# Side-chain substitutions in a minibinder against Prp

The target is the ribosomal processing cysteine protease Prp from Clostridia.

Target sequence: MIKIEILRKENSTVGFKISGHALSQAEMKKASGLYDLICNSVSVLSQSVVIGIEEVLGIKTNYEIRDGYLYLNLSNLKSEDIDKCQLLLLTFEKSIESVIESIKLNFGTKKDGEYIRLVKEEVY

Starting minibinder, 68 residues: SPPSSAEREAEGLRIADEAFRKALDLRRRYVLGQALGPEDRRRIEEMYRAYARALRPIFVRAVRRLFQ

Structure prediction before any mutation:
């Protein structure tokens, strides 16, 4: 399962934390096609936020990326810059919601088929 | 004068679509760097073309929903 935590502060989204894998290690060896689809979708969508902020908006960010983990935290930026990032952050959230719904429609709603969990987390 | 709702949506879509296309290309190039040979490279290229066709409409729809 991939866990995606949307980081909220007051009325703004200030980042996200992504951890885990869509399938267990045993399942990954059996179902590489489904693993590729889900993992690459999450990777492209999440990296589009970082690239969009840094390369399209020109705003430097603080983020961590490694295998099975991505952490973006914008809470130390000026509120003006956080406001400029809302489009990309909210687009990511809505895109992940759509991916989750697509998985449900195509692979059923059984809990043992859950691949992505999206939660919101308030930060201070 | 301030931009209309349609102008704000078009600029938002431009920003988000550029970010999406760059991320897709970056991910494609990263995975291609791990290819084990010409057949594996061809499979990876085909996979990323399929991802672009499937994911872009979802992403564009998400952007447009923010302006409704």
């Amino acid at each position: 399962m991939i866990k995606i935590e949307i980081l909220r502060k007051e009325n703004s989204t200030v980042g996200f934390k992504i951890s885990g894998h869509a399938l267990s290690q045993a399942e990954m060896k059996k179902a590489s096609g489904l693993y590729d689809l889900i993992c690459n979708s999450v990777s492209v969508l999440s990296q589009s936020v970082v690239i969009g902020i840094e390369e399209v908006l020109g705003i430097k960010t603080n983020y961590e990326i490694r295998d099975g983990y991505l952490y973006l935290n914008l809470s130390n930026l000026k509120s003006e810059d956080i406001d400029k990032c809302q489009l990309l952050l909210l687009t990511f959230e809505k895109s992940i919601e759509s991916v989750i719904e697509s998985i449900k429609l195509n692979f059923g709603t059984k809990k043992d088929g859950e691949y992505i969990r999206l939660v919101k987390e308030e930060v201070y | 004068s301030p931009p209309s709702s349609a102008e704000r949506e078009a600029e938002g879509l431009r920003i988000a679509d550029e970010a999406f296309r760059k991320a897709l290309d970056l991910r494609r190039r990263y995975v291609l760097g791990q290819a084990l040979g010409p057949e594996d490279r061809r499979r990876i290229e085909e996979m990323y073309r399929a991802y672009a066709r499937a994911l872009r409409p979802i992403f564009v729809r998400a952007v447009r929903r923010l302006f409704q």

Two binder helices lie against a mostly helical site. Helix 1 runs from a hydrophobic patch formed by target V56, L57, L87 and L88, past target I51 and S48, to target V44 and N40. Helix 2 returns from target L37, N40 and S41 toward target K94, T91 and L87.

All structures and binding effects here are computational predictions, not experimental measurements. Each mutant is built on and compared with the reference, the best design so far, which is initially the starting sequence.

## A23N

Replacing binder A23 with asparagine ranks far worse. In the reference, this helix 1 alanine nestles against target V44, Q47 and S48, whereas the mutant cannot be placed reliably. The space probably suits a methyl group better than a larger amide that needs hydrogen-bond partners.

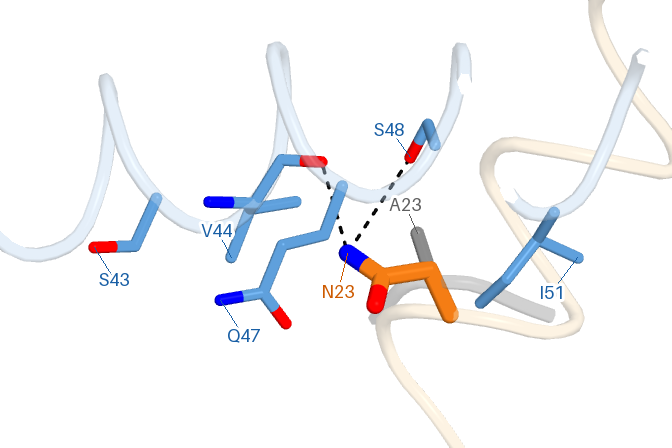
A23N beside target V44, Q47 and S48, with the old side chain gray, the new one orange and target residues blue. The close-ups each come from a single predicted structure, whose polar contacts are dashed; a bond that most other predictions lack is treated as absent in the text.

## I58V, F59A and F67L

Predicted binding is much weaker with I58V, F59A and F67L. Binder I58 originally grazes target S95 and S98, F59 rests on target L45 and T91, and F67 meets target L87. All three helix 2 side chains shrink, and no dependable complex emerges. Lost hydrophobic bulk is a plausible cause, though the individual effects cannot be separated.

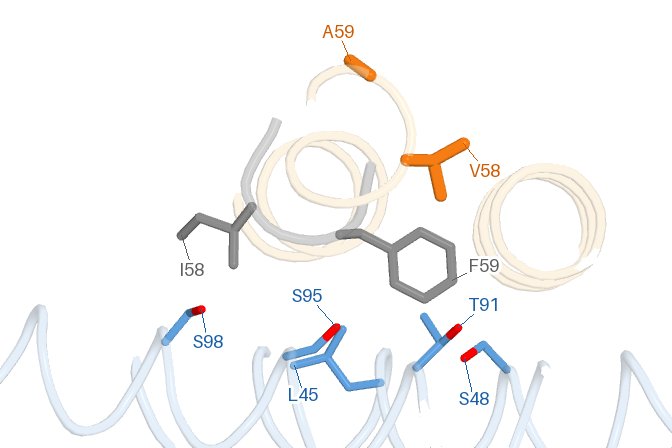
F59A and I58V overlaid on the reference pose, near target L45, T91, S95 and S98.

## A16I, F20L and R27V

Together, A16I, F20L and R27V are expected to reduce affinity greatly. In the reference, binder A16 brushes target L88, F20 covers target V44 and L45, and R27 hydrogen-bonds to target N40 while lying along S43 and V44. The mutant's placement is uncertain. Valine lacks arginine's reach and hydrogen bonding, but either accompanying substitution could also disturb helix 1.

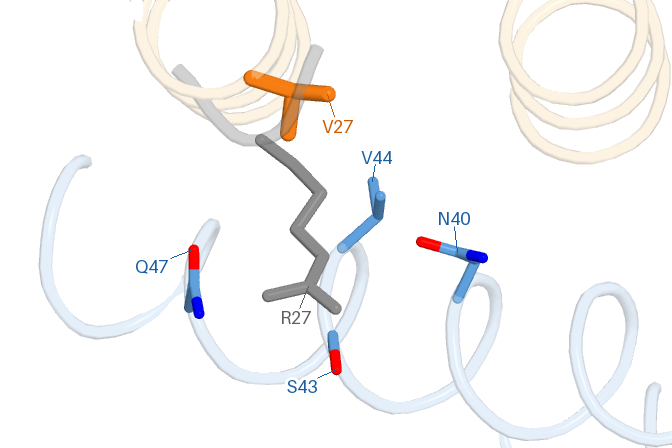
R27V overlaid on the reference pose, near target N40, S43 and V44.

## E18V, V31L and Y51L

The mutant carrying E18V, V31L and Y51L ranks far better and becomes the reference. On helix 1, V18 keeps glutamate's contact with target V56, giving that nonpolar residue an uncharged partner, and L31 just reaches target N40, where valine had no steady contact. On helix 2, L51 gives up tyrosine's hydrogen bond to target N40 but still lies against L37 and N40, and adds S41.

Elsewhere, binder M47, I58 and A62 gain contacts with target N40, S95 and T91, respectively, while binder F59 leaves target L45 and T91. Helix 2 may sit more comfortably, but the credit belongs to the three substitutions as a set.

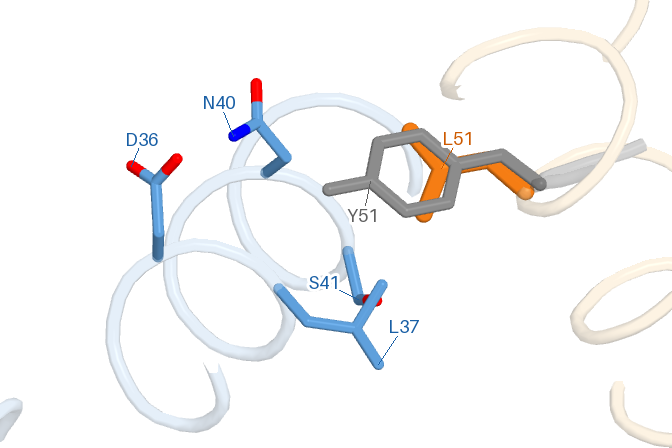
Y51L with target D36, L37, N40 and S41.

## Q34K

Q34K is expected to enhance affinity and is carried forward. Neither glutamine nor lysine at this helix 1 position touches the target steadily. The only new feature is that binder R65 approaches the similarly charged target K94, so the contacts do not explain the gain.

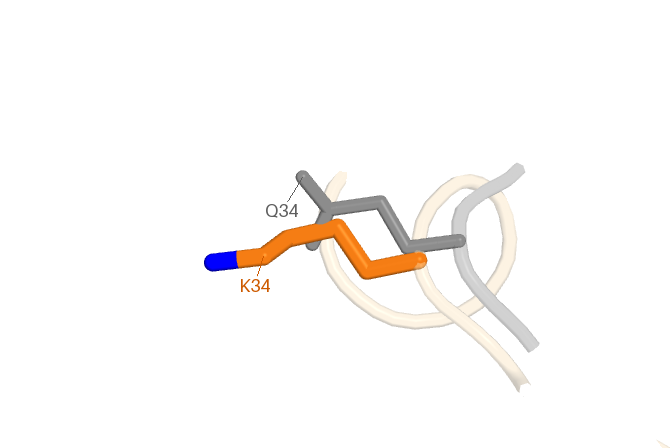
Q34K, with no target residue near enough to be drawn.

## L55K

With L55K, predicted binding is much weaker. The helix 2 leucine sits against target S41, V44 and L45, while lysine finds no lasting partner. Helix 1 gains some contacts, but binder V63 and L66 lose target T91 and L87, respectively. This largely nonpolar patch probably accommodates a charge poorly.

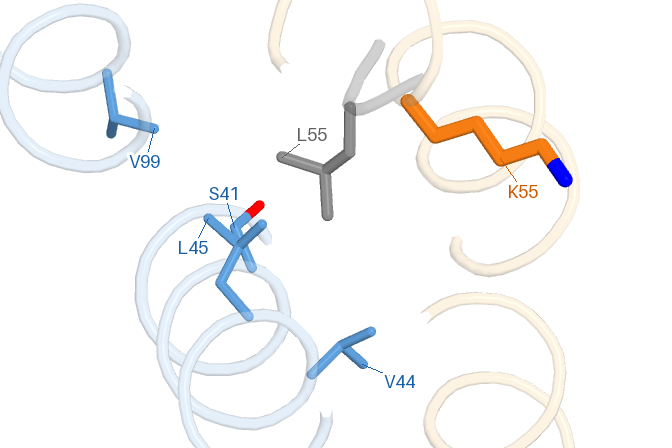
L55K with target S41, V44, L45 and V99.

## A19E

A19E ranks far worse. The helix 1 alanine lies directly against target S48, and with glutamate there is no convincing bound arrangement. A longer, charged side chain likely crowds the spot and is costly to remove from water.

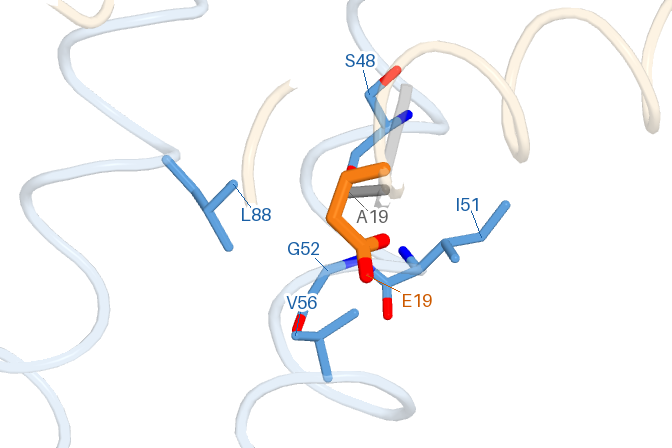
A19E overlaid on the reference pose, near target S48, I51 and G52.

## A19L, L55V and A62Q

Combining A19L, L55V and A62Q is expected to reduce affinity sharply. Binder L19 meets target I51 and G52 instead of S48, and V55 keeps target S41 and L45 but loses V44. Binder Q62 retains target K94, trades T91 for S95 and hydrogen-bonds to S98.

Binder K34 also gains a salt bridge to target D67, while binder I15 and V18 lose target L57 and V56, respectively. The new polar contacts apparently do not compensate for the disturbed hydrophobic packing.

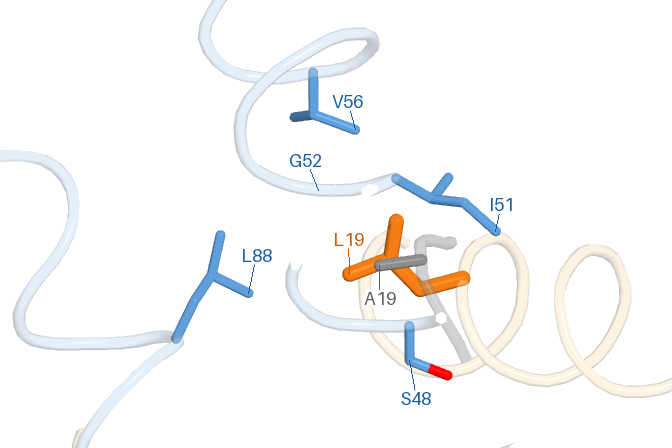
A19L with target S48, I51, G52 and V56.

## A23L, R65E and L66Q

The combination of A23L, R65E and L66Q ranks far worse, and its binding geometry is unresolved. Glutamate at binder position 65 could in principle complement target K94. However, leucine adds bulk where A23 fits against target V44, Q47 and S48, and glutamine brings polarity where L66 covers target L87, L90 and T91. Either could outweigh a better charge match.

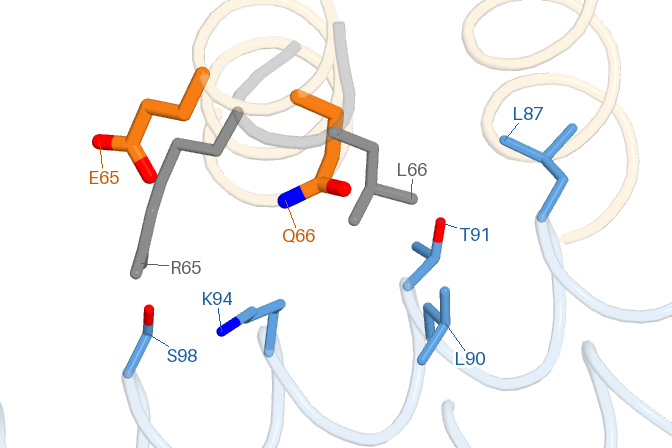
L66Q and R65E overlaid on the reference pose, near target L87, L90, T91 and K94.

## R27F and Y30F

Predicted binding becomes much weaker with R27F and Y30F. Binder F27 lies against target N40, S43 and V44 but cannot form arginine's hydrogen bond to N40. Binder F30 loses tyrosine's faint contact with target D67, and binder L51 leaves target L37. This end of helix 1 may need its polar groups.

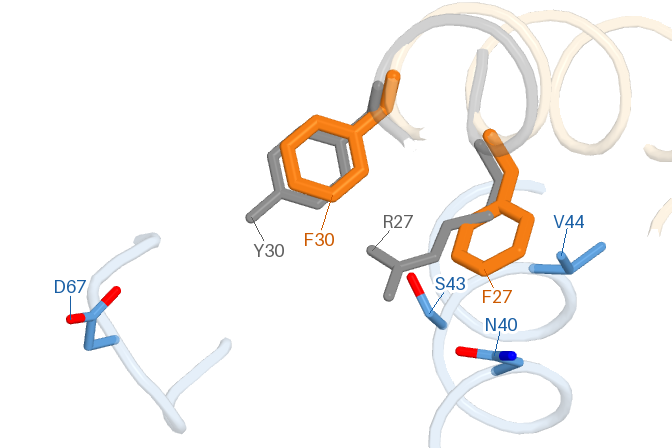
R27F and Y30F with target N40, S43, V44 and D67.

## A19T

A19T is expected to reduce affinity greatly. Alanine's close fit against target S48 gives way to a complex that cannot be modelled with confidence. Threonine is neutral and only modestly larger, so together with the glutamate and leucine mutants it suggests a tight size limit at binder position 19.

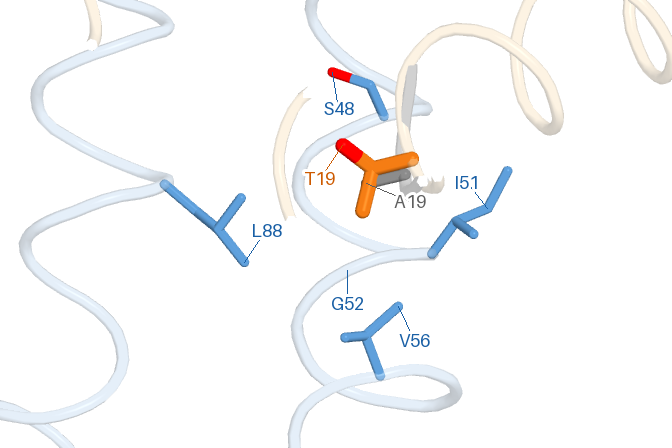
A19T with target S48, I51 and G52.

## R65S

Predicted binding is stronger with R65S, which joins the reference. The helix 2 arginine holds a positive charge near target K94, whereas serine only grazes that lysine. Relief of repulsion is the likely benefit, even though binder L66 loses contact with target T91.

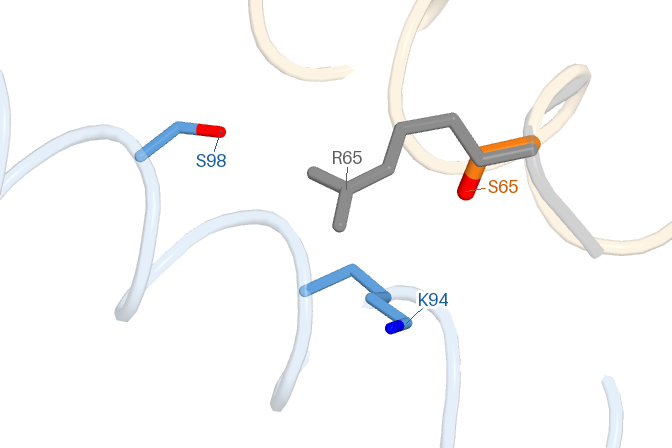
R65S with target K94 and S98.

## A62D

A62D ranks far worse. Binder A62 rests against target K94 and S95, and the aspartate mutant has no reliable docked position. Although a nearby lysine might seem to invite an acid, burying a carboxylate between closely spaced helices probably costs more than it returns.

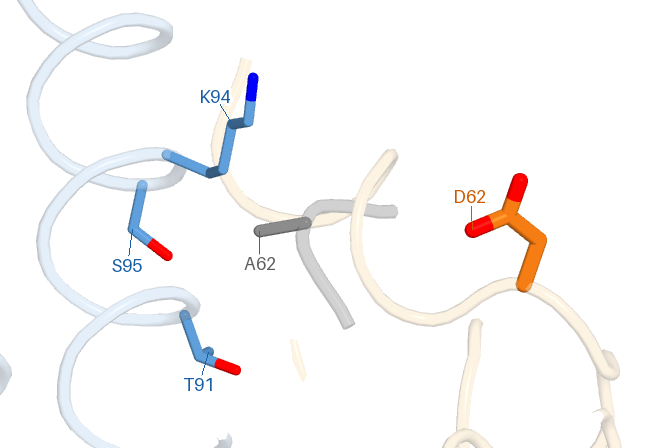
A62D overlaid on the reference pose, near target T91, K94 and S95.

## K22M

K22M makes predicted binding much weaker. In the reference, this helix 1 lysine lays its carbon chain on target I51 and forms a salt bridge with target E55. The mutant's placement is uncertain. Methionine offers similar nonpolar length without the charge, which suggests that the salt bridge matters.

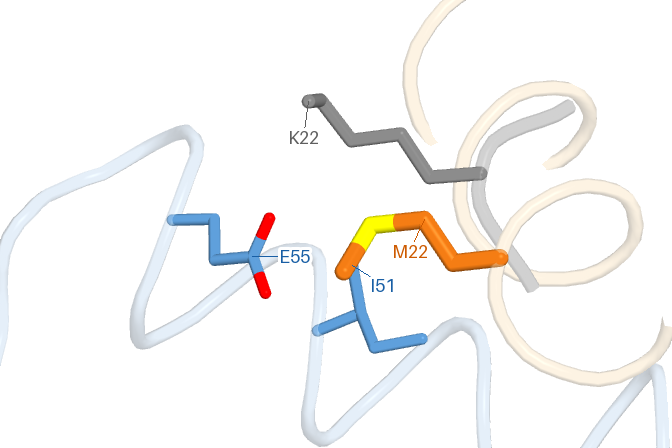
K22M overlaid on the reference pose, near target I51 and E55.

## L24V and F59M

The pair L24V and F59M ranks better, and both are kept. Beforehand, binder L24 contacts target V44, and F59 is back against target T91. Afterward, V24 only skims target V44, M59 lightly touches target T91 and S95, and binder L51 loses target L37. These lighter contacts do not readily explain the improvement.

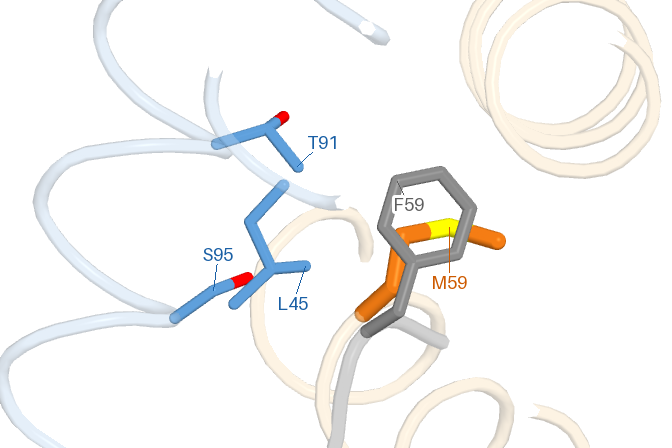
F59M with target L45, T91 and S95.

## V24K and S65Q

Introducing V24K and S65Q is expected to reduce affinity sharply. Binder K24 loses valine's slight contact with target V44, while Q65 engages target K94 more fully than serine does. The binder shifts, and its L26 separates from target I51. A charge near the hydrophobic face may be responsible, but neither substitution is tested alone.

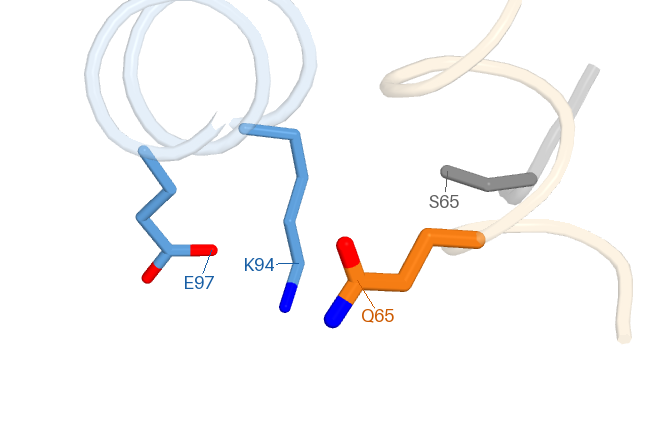
S65Q with target K94 and E97.

## Y48H

Y48H leaves predicted binding about the same and is not adopted. The helix 2 tyrosine hydrogen-bonds to target N40, whereas histidine makes no persistent contact, and binder L26 loses target I51. Binder R27 regains a hydrogen bond to target N40, which may compensate.

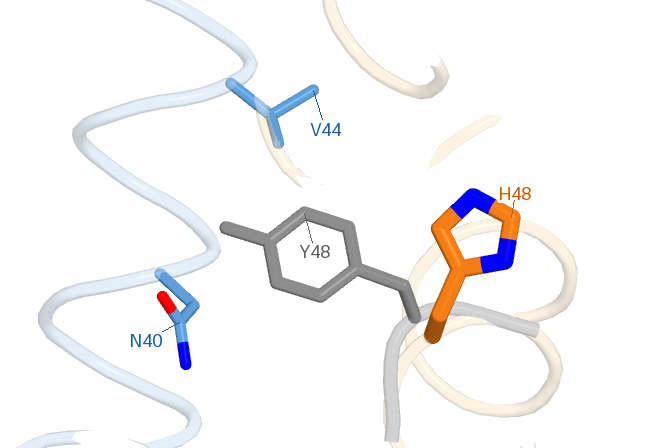
Y48H with target N40 and V44.

## The resulting design and what the target favors

The best design carries E18V, L24V, V31L, Q34K, Y51L, F59M and R65S. It ranks far better than the start and has a confidently predicted interface.

Final sequence: SPPSSAEREAEGLRIADVAFRKAVDLRRRYLLGKALGPEDRRRIEEMYRALARALRPIMVRAVRSLFQ

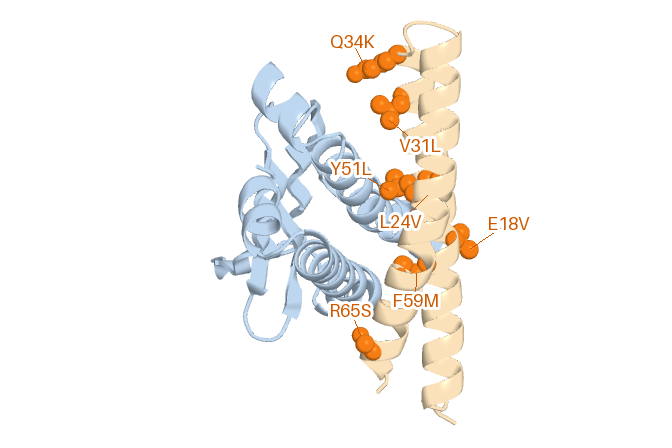
The whole final complex, with the target pale blue, the binder pale orange and side chains that differ from the start as orange spheres.

The predictions favor a mostly nonpolar face spanning both binder helices. On helix 1, I15 and V18 cover the patch around target V56, F20 meets target V44, and L26 meets target I51. On helix 2, leucines at 51 and 55 cover the stretch from target N40 to L45, while V63, L66 and F67 cover the region of target L87 and T91. Alanine is favored at binder positions 19, 23 and 62, where space appears limited.

Around that face, the predictions favor lysine at binder position 22 opposite target E55, a small neutral residue at 65 beside target K94 and, less certainly, arginine at 27 near target N40. They disfavor enlarging the three alanines, placing a charge at binder position 19, 55 or 62, and removing the charge at 22.